Interviewer: A phenylalanine on an exposed strand edge marks this site on a UspA-related nucleotide-binding protein from Lacticaseibacillus.

The target is: MEQEYKRLLVPVDGSQEADLAFQKALKVAVANHARMDILNVLDTKQFIGSYGGMISGDAIYQLTQDAQEYLEGLESRAKDEGVTDVHIHVRFGNPKNVISTDFPHEYKSDIIIIGATGLNAFERMLVGSVTEYVNRTAPCDVLIVKGAPKN

The starting 71-residue minibinder is: MKRKRLDLRKLKFIPVIDDETGEIVDNDDLPFEDMLELFIEHPSQVKLGINFTEQTVKAKYGGKTYVYKLQ

The predicted pose of the binder on its target:
Amino acid sequence: MEQEYKRLLVPVDGSQEADLAFQKALKVAVANHARMDILNVLDTKQFIGSYGGMISGDAIYQLTQDAQEYLEGLESRAKDEGVTDVHIHVRFGNPKNVISTDFPHEYKSDIIIIGATGLNAFERMLVGSVTEYVNRTAPCDVLIVKGAPKN
Amino acid sequence: MKRKRLDLRKLKFIPVIDDETGEIVDNDDLPFEDMLELFIEHPSQVKLGINFTEQTVKAKYGGKTYVYKLQ
């Protein structure tokens, strides 16, 4: 039986692991003629805690602009590979909840393609806490993309 | 032409959507600048997101979704 995925959620964060997941997602999107939602979650606890809870509007503008530049690069790569329905998103919040629940419920994602963060050894896999939570909690299929073993 | 930056000062308020019903609700105008202040002061009470492809900002607050678009 052929598996059809039409609405892909692809969380990214600038890491090599996220980029590998994005590359896999491109192949899936092309093969299925699927919509690709590329999502960068900006963890507000990390930024607000660093500023003592006094983040400014200027900081929000700068974070948004930086994320837009990064996401536009990914959007361009997706279009070059033949993905015709690409949307790029930023969300401020908790990555676990946004990726596993909020976004896929709102956008009706039918698969989440996400990097496995923190591979420690070949015979032992360390999956990042966000990826583990998403895999356990998400309302849809999750494809965890493994990178090459690191030295 | 593709813009390098979303200019949040040019956002235009459009109808509020009730999260439970999906219906447009009659609501007080809440300019994005005021919503941003709410987010900065009470970040756990505002879910803020941007779709750069559609140039739309959504903020969920008080059981409602506020939508802002570039002009």

How do they meet?

Designer: The binder's second strand pairs with the target's strand from Ile88 to Phe92, while its helix and opening loop lie against the target around Ile60 and Tyr61. Every structure and outcome here is a model's prediction, untested by experiment. Substitutions are always in the binder, and the partners they touch are the target's.

Interviewer: We begin with lysine 4 to arginine, phenylalanine 39 to tyrosine, isoleucine 40 to asparagine and asparagine 51 to isoleucine. How is recognition affected?

Designer: In the binder's helix, Phe39 touches Thr44, Ile60 and Phe92, and Ile40 touches Ile55. Its strand residue Asn51 hydrogen-bonds to His87, and Lys4 grazes Gln68. Predicted recognition suffers badly, with no reliable pose. Polar groups may suit that greasy patch poorly. The starting design remains the parent sequence, the best so far, on which each step builds.

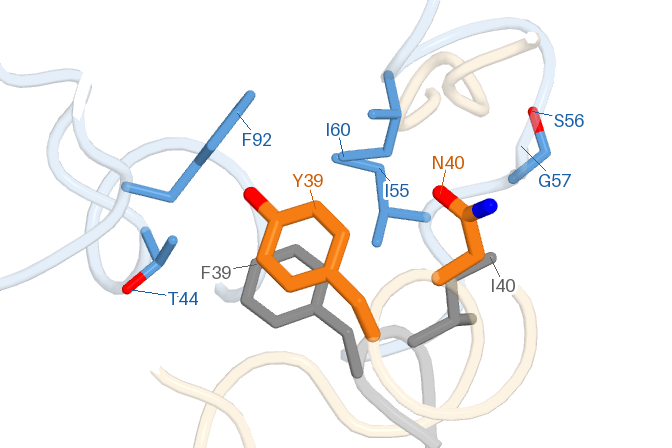
Phenylalanine 39 to tyrosine and isoleucine 40 to asparagine, overlaid on the parent pose near Ile55, Ile60 and Phe92, with old side chains gray, new ones orange and target residues blue. Each close-up shows one of several predicted models, with close polar atoms joined by dashes; the text goes by what most predictions agree on, which may be fewer bonds.

Interviewer: Could lysine 2 to alanine, arginine 5 to glutamine, leucine 6 to aspartate and asparagine 51 to threonine tighten the hold?

Designer: The first three, in the opening loop, reach Glu72, Gln65 and Gln68 respectively; position 51 meets His87 and His89. No, the predicted hold stays similar, so none is kept. Those loop contacts vanish, suggesting they matter little, though the new threonine may compensate by hydrogen-bonding to His89 and Tyr107.

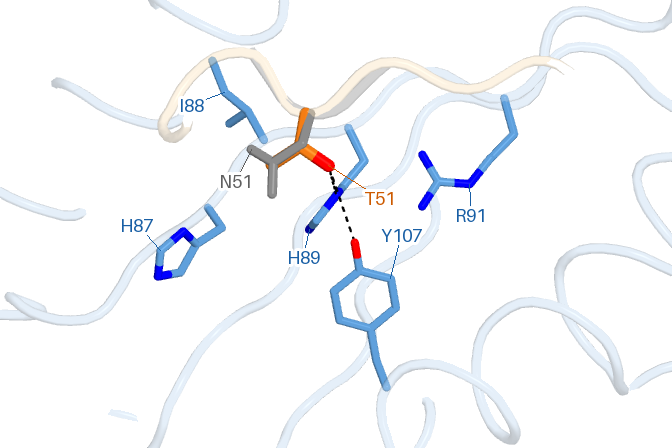
Asparagine 51 to threonine, near His87, His89 and Tyr107.

Interviewer: Tell me whether leucine 8 to phenylalanine, phenylalanine 39 to glutamine and leucine 48 to arginine leave binding better or worse.

Designer: The binder's Leu8, in the loop, rests on Tyr61, while its Phe39 and strand residue Leu48 share Phe92. Much worse, by prediction, and no convincing complex forms. Two polar replacements probably deprive Phe92 of its nonpolar cover.

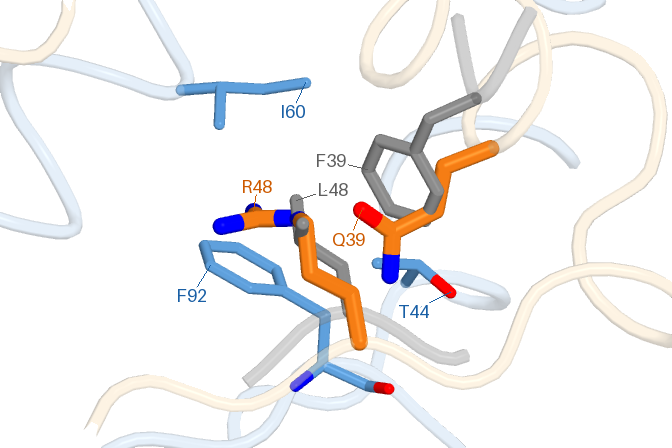
Leucine 48 to arginine and phenylalanine 39 to glutamine, with Thr44, Ile60 and Phe92.

Interviewer: Will arginine 5 to lysine, glutamate 37 to lysine and glycine 62 to asparagine engage the target more strongly?

Designer: Only the arginine has a steady partner, Gln65. No, predicted engagement is about as strong, and the parent sequence stays. The binder's Lys5 merely brushes the target helix, and the other two still make no lasting contact.

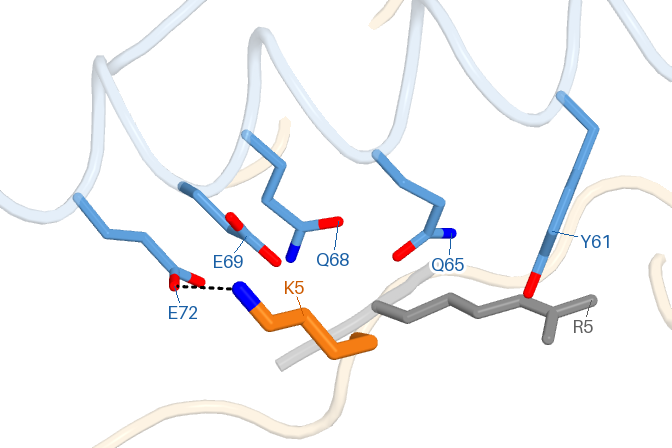
Arginine 5 to lysine, near Gln65, Gln68 and Glu72.

Interviewer: Do lysine 2 to glutamate, leucine 36 to glutamate, phenylalanine 52 to tryptophan and lysine 58 to tyrosine improve binding?

Designer: The binder's Phe52, just past its pairing strand, nestles among Thr64, Gln68, Leu71, Ile88, His89 and Val90. Its helical Leu36 touches Ile60, Lys58 on its third strand pairs with Glu106, and Lys2 skims Glu72. No, predicted binding is far worse. Tryptophan loses Leu71 and His89, the salt bridge disappears, and a charge now lies against Ile60. Any of these could contribute.

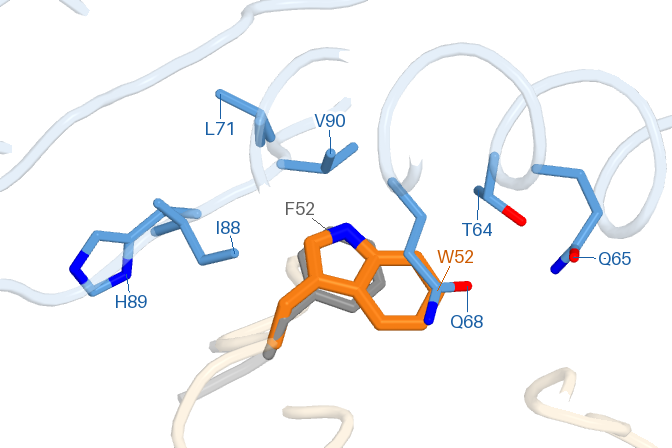
Phenylalanine 52 to tryptophan, among Gln68, Leu71, Ile88 and Val90.

Interviewer: Following arginine 3 to leucine, lysine 4 to asparagine, leucine 8 to tryptophan and phenylalanine 52 to serine, how does the binder compare?

Designer: The first two graze Gln68, the leucine meets Tyr61, and the phenylalanine fills the pocket by Leu71. It is predicted to bind far worse than the parent sequence, without a dependable pose. Serine is probably too small and polar for that pocket.

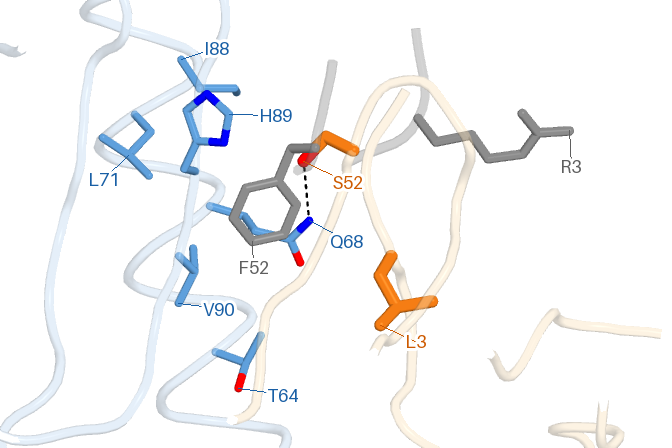
Phenylalanine 52 to serine and arginine 3 to leucine, with Gln68, Leu71 and Ile88.

Interviewer: Help me understand what leucine 48 to glycine, asparagine 51 to serine and phenylalanine 52 to valine do to recognition.

Designer: These line the target's strand, at Phe92, His89 and Ile88 respectively. Recognition is expected to suffer greatly, and the binder's placement becomes uncertain. All three side chains shrink, and flexible glycine may also loosen the pairing strand.

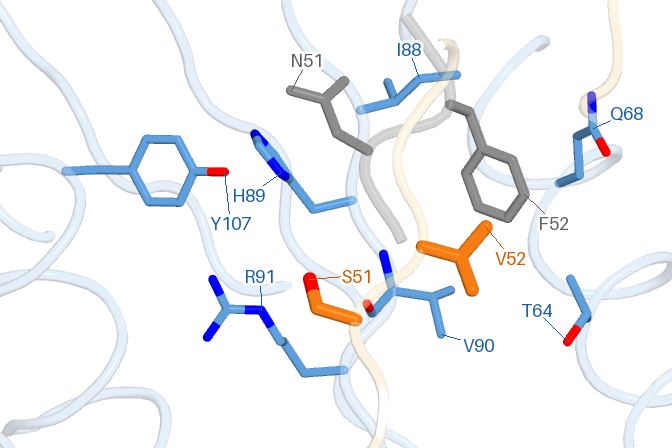
Phenylalanine 52 to valine and asparagine 51 to serine, overlaid on the parent pose by Ile88, His89 and Val90.

Interviewer: Could arginine 5 to lysine, leucine 8 to methionine and phenylalanine 52 to leucine give a tighter hold?

Designer: The originals touch Gln65, Tyr61 and the Leu71 pocket. No, the computed hold is similar, so we keep the parent sequence. Methionine shifts to Thr64, and the binder's Leu52 retains Gln68, Ile88 and Val90. The pocket apparently does not require an aromatic ring.

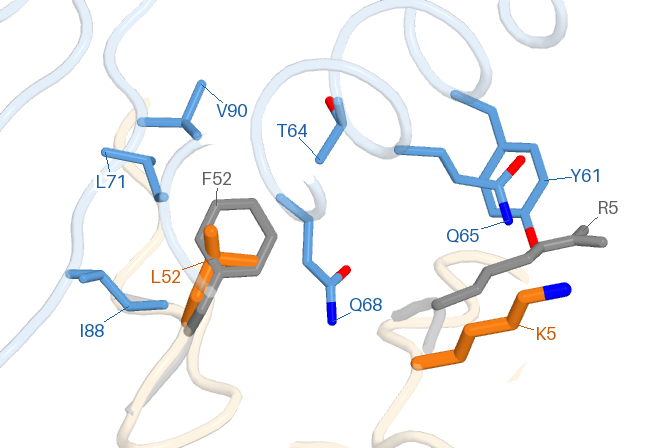
Phenylalanine 52 to leucine and arginine 5 to lysine, with Gln65, Gln68, Ile88 and Val90.

Interviewer: Is binding better or worse with arginine 5 to lysine, isoleucine 40 to leucine, glutamate 41 to lysine and leucine 70 to glutamine?

Designer: The arginine touches Gln65 and the isoleucine Ile55; the others have no steady partner. Better, in the prediction, and all four enter the parent sequence. The binder's Lys5 forms a salt bridge with Glu72, and its Leu40 spans Ile55 and Ile60. That wider nonpolar contact is a plausible reason, since Lys5 also appears in two neutral steps, but nothing isolates it.

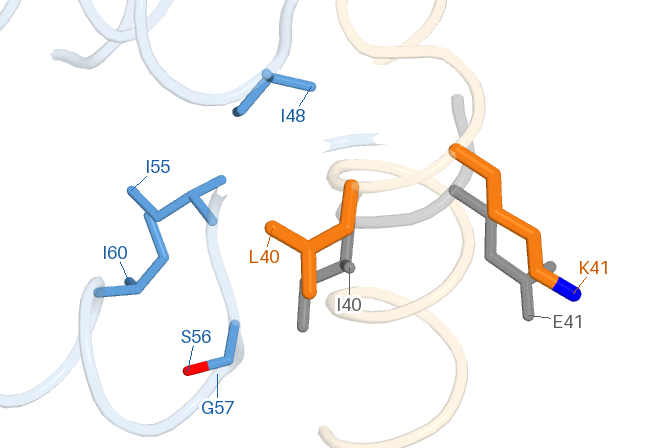
Isoleucine 40 to leucine and glutamate 41 to lysine, near Ile55 and Ile60.

Interviewer: Will proline 15 to lysine, asparagine 51 to aspartate and phenylalanine 52 to leucine make it engage more strongly?

Designer: The proline, in the first strand, has no target partner, the asparagine now just rests on His89, and the phenylalanine occupies its pocket. Yes, more strongly, as modelled, and all three are carried forward. The binder's Asp51 keeps His89, its Leu52 reaches Gln68, Leu71, Ile88 and Val90, and its Ile50 gains packing against Val90, though Arg3 loses a salt bridge to the target's Glu72. The contacts don't clearly explain the gain; replacing proline might help the binder's own strand.

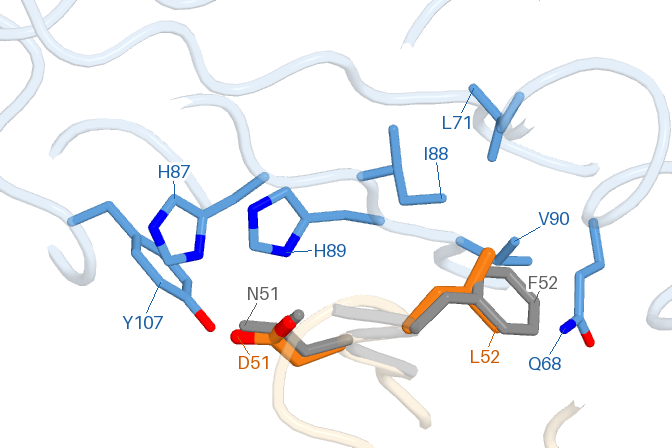
Phenylalanine 52 to leucine and asparagine 51 to aspartate, with Leu71, Ile88, His89 and Val90.

Interviewer: Do lysine 4 to glutamine, phenylalanine 39 to isoleucine and aspartate 51 to phenylalanine improve binding?

Designer: The lysine grazes Gln68, the phenylalanine touches Thr44 and Phe92, and the aspartate meets His89. No, predicted binding falls sharply. The binder's Phe51 finds Arg91 and Tyr107, but its Ile39 loses both partners, perhaps lacking the ring's reach.

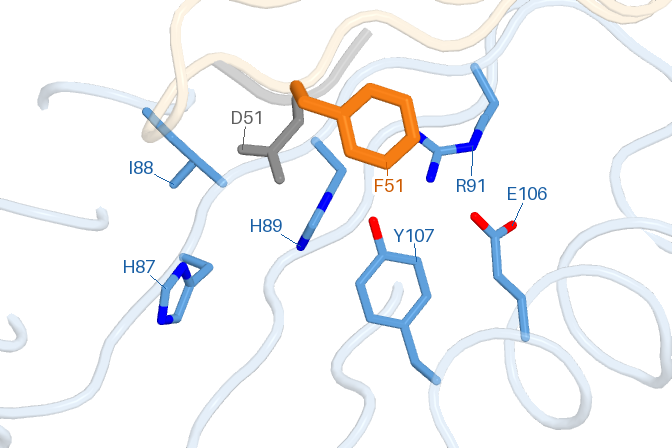
Aspartate 51 to phenylalanine, near His89, Arg91 and Tyr107.

Interviewer: After arginine 3 to serine, arginine 9 to phenylalanine, leucine 36 to alanine and glutamate 54 to lysine, how does it compare?

Designer: The binder's loop residue Arg9 pairs with Asp58 and leans on Tyr61, and its Leu36 covers Ile60 and Tyr61. The other two are peripheral. Modelled binding is far below the parent sequence's. Phenylalanine keeps Tyr61 but cannot form the salt bridge, and alanine scarcely reaches Ile60; both losses probably count.

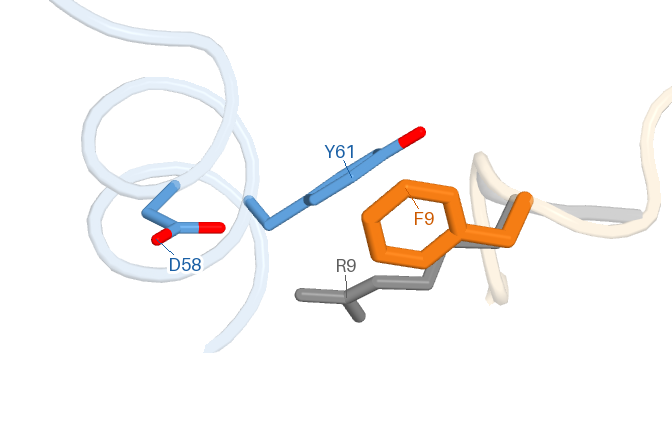
Arginine 9 to phenylalanine, beside Asp58 and Tyr61.

Interviewer: What happens to recognition with leucine 8 to isoleucine, lysine 47 to tyrosine, leucine 48 to valine and leucine 52 to tryptophan?

Designer: The leucines meet Tyr61, Phe92 and the Leu71 pocket respectively, and the lysine, on the pairing strand, bridges to Asp102. Predicted recognition suffers severely, leaving no trustworthy pose. Tyrosine removes a charge, and tryptophan may crowd the pocket.

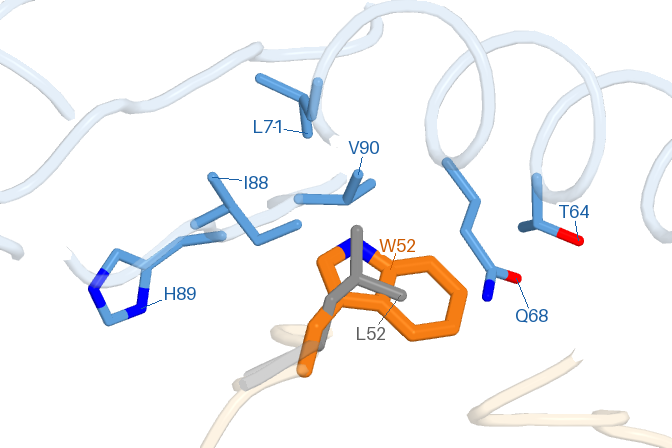
Leucine 52 to tryptophan, with Gln68, Leu71, Ile88 and Val90.

Interviewer: Could leucine 48 to tyrosine, isoleucine 50 to glutamate, leucine 52 to methionine and glutamate 54 to glutamine tighten the hold?

Designer: The first three form backbone hydrogen bonds with Phe92, Val90 and Ile88, the isoleucine also touching Thr64; the last skims His87. No, the predicted hold is much looser. Those backbone bonds survive, and the binder's Glu50 even hydrogen-bonds to Gln68. Burying its charge against Val90 may cost more than that bond returns.

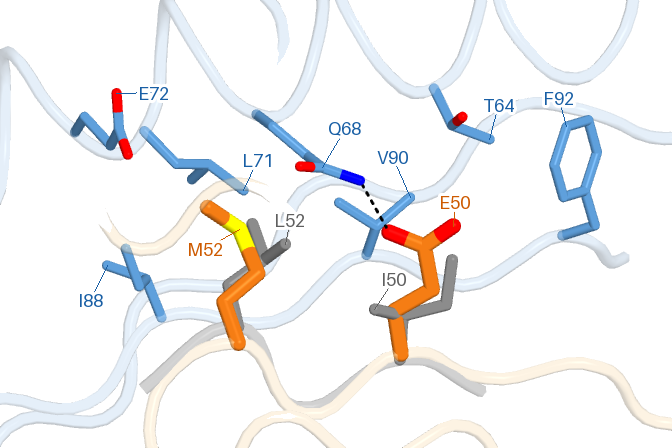
Leucine 52 to methionine and isoleucine 50 to glutamate, with Thr64, Gln68, Ile88 and Val90.

Interviewer: Tell me whether arginine 9 to lysine, leucine 36 to glutamate, leucine 40 to lysine and isoleucine 50 to valine help or hurt.

Designer: The arginine pairs with Asp58, both leucines cover Ile60, and the isoleucine lies on Thr64 and Val90. Predicted binding is far worse. The salt bridge fades, both newly charged helix residues leave Ile60, and valine keeps only the backbone bond. Lost nonpolar packing is a likely cause.

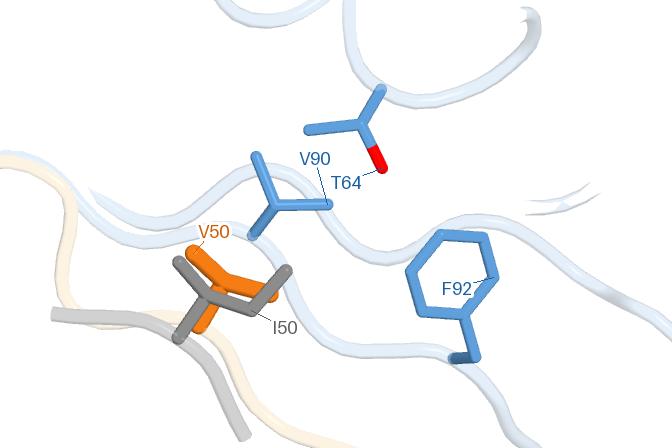
Isoleucine 50 to valine, near Thr64, Val90 and Phe92.

Interviewer: Will arginine 3 to asparagine, leucine 40 to histidine and leucine 48 to serine strengthen engagement?

Designer: The arginine brushes Glu72 and Glu75; the binder's Leu40 touches Ile55, Ser56 and Ile60, and its Leu48 holds Phe92. No, it is expected to engage much less strongly. Histidine and serine make only glancing contacts, and the backbone bond to Phe92 goes, suggesting that side-chain packing supports the strand pairing.

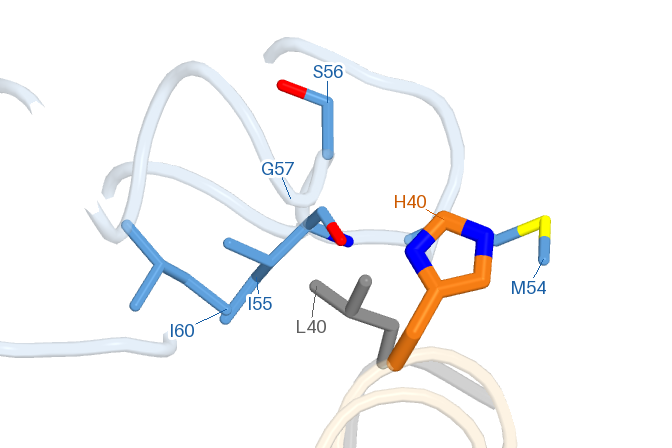
Leucine 40 to histidine, near Ile55, Ser56 and Ile60.

Interviewer: Do lysine 5 to serine, phenylalanine 39 to isoleucine and aspartate 51 to glutamine improve binding?

Designer: In the parent sequence they touch Gln68, the Thr44 and Phe92 pair, and His89. No, computed binding is much worse. Glutamine adds a hydrogen bond to His87, but serine and isoleucine hardly reach their partners, again pointing to the value of the ring at 39.

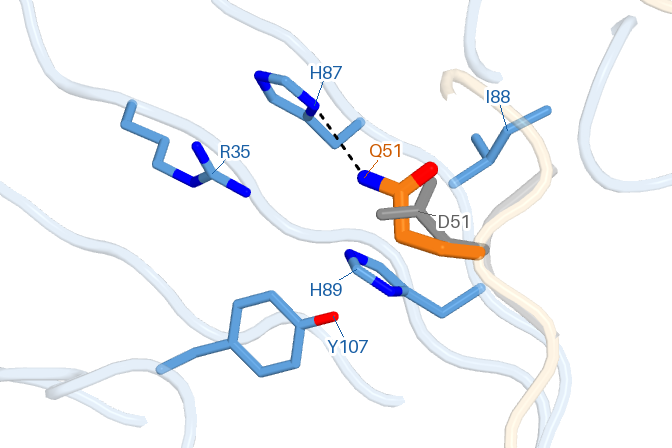
Aspartate 51 to glutamine, near His87, His89 and Tyr107.

Interviewer: Following leucine 8 to valine, arginine 9 to lysine, leucine 40 to asparagine and leucine 52 to alanine, how does it compare?

Designer: The first two share Tyr61, the arginine also pairing with Asp58; the others cover Ile60 and the Leu71 pocket. It is predicted to bind far worse. Valine and lysine lose contact, asparagine leaves Ile60 despite bonding to Ile55's backbone, and alanine misses Leu71 and Val90. Shorter side chains probably leave gaps.

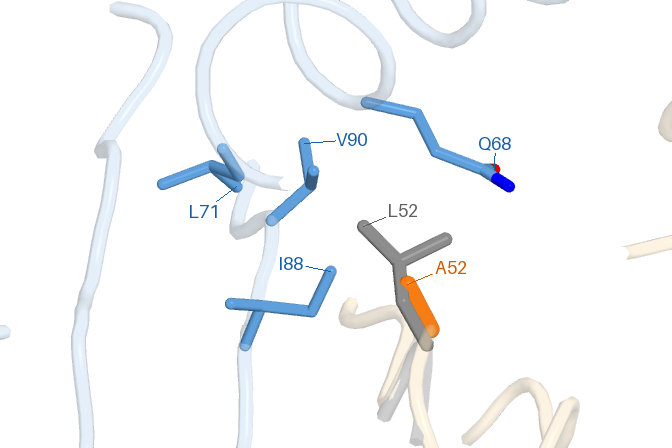
Leucine 52 to alanine, with Gln68, Leu71, Ile88 and Val90.

Interviewer: Which design comes out best?

Designer: The one from the tenth step, with a confidently modelled interface and far better predicted binding than the start. It carries Lys5, Lys15, Leu40, Lys41, Asp51, Leu52 and Gln70.

Its sequence is: MKRKKLDLRKLKFIKVIDDETGEIVDNDDLPFEDMLELFLKHPSQVKLGIDLTEQTVKAKYGGKTYVYKQQ

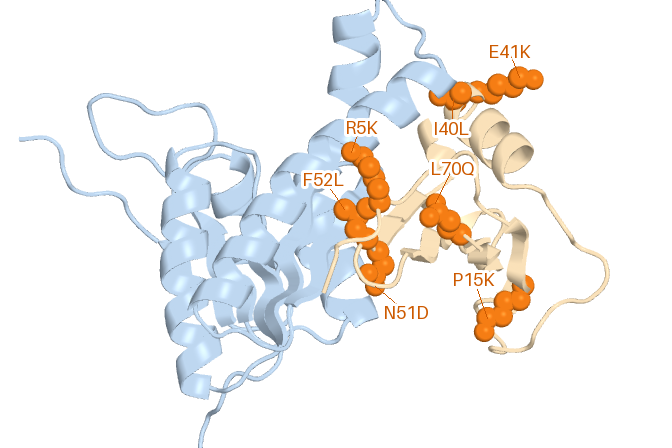
The final complex, with the target pale blue, the binder pale orange and side chains differing from the start as orange spheres.

Interviewer: So what does this target want?

Designer: The predictions favor a strand whose backbone pairs with the target's Phe92, Val90 and Ile88, backed by nonpolar side chains: leucine at binder position 48, isoleucine at 50, and leucine or phenylalanine at 52. Position 51, facing His89, accepts small polar residues such as aspartate or threonine.

They also favor phenylalanine at 39 against Phe92, and leucines at 8, 36 and 40 over the target's Ile55, Ile60 and Tyr61. Around the rim, the binder's Arg9, Lys47 and Lys58 answer the target's Asp58, Asp102 and Glu106.

Because substitutions come in groups, each preference is an inference. Still, the predictions argue against charged, polar or much smaller residues at the nonpolar positions, tryptophan at 52, and trading close packing for an extra hydrogen bond.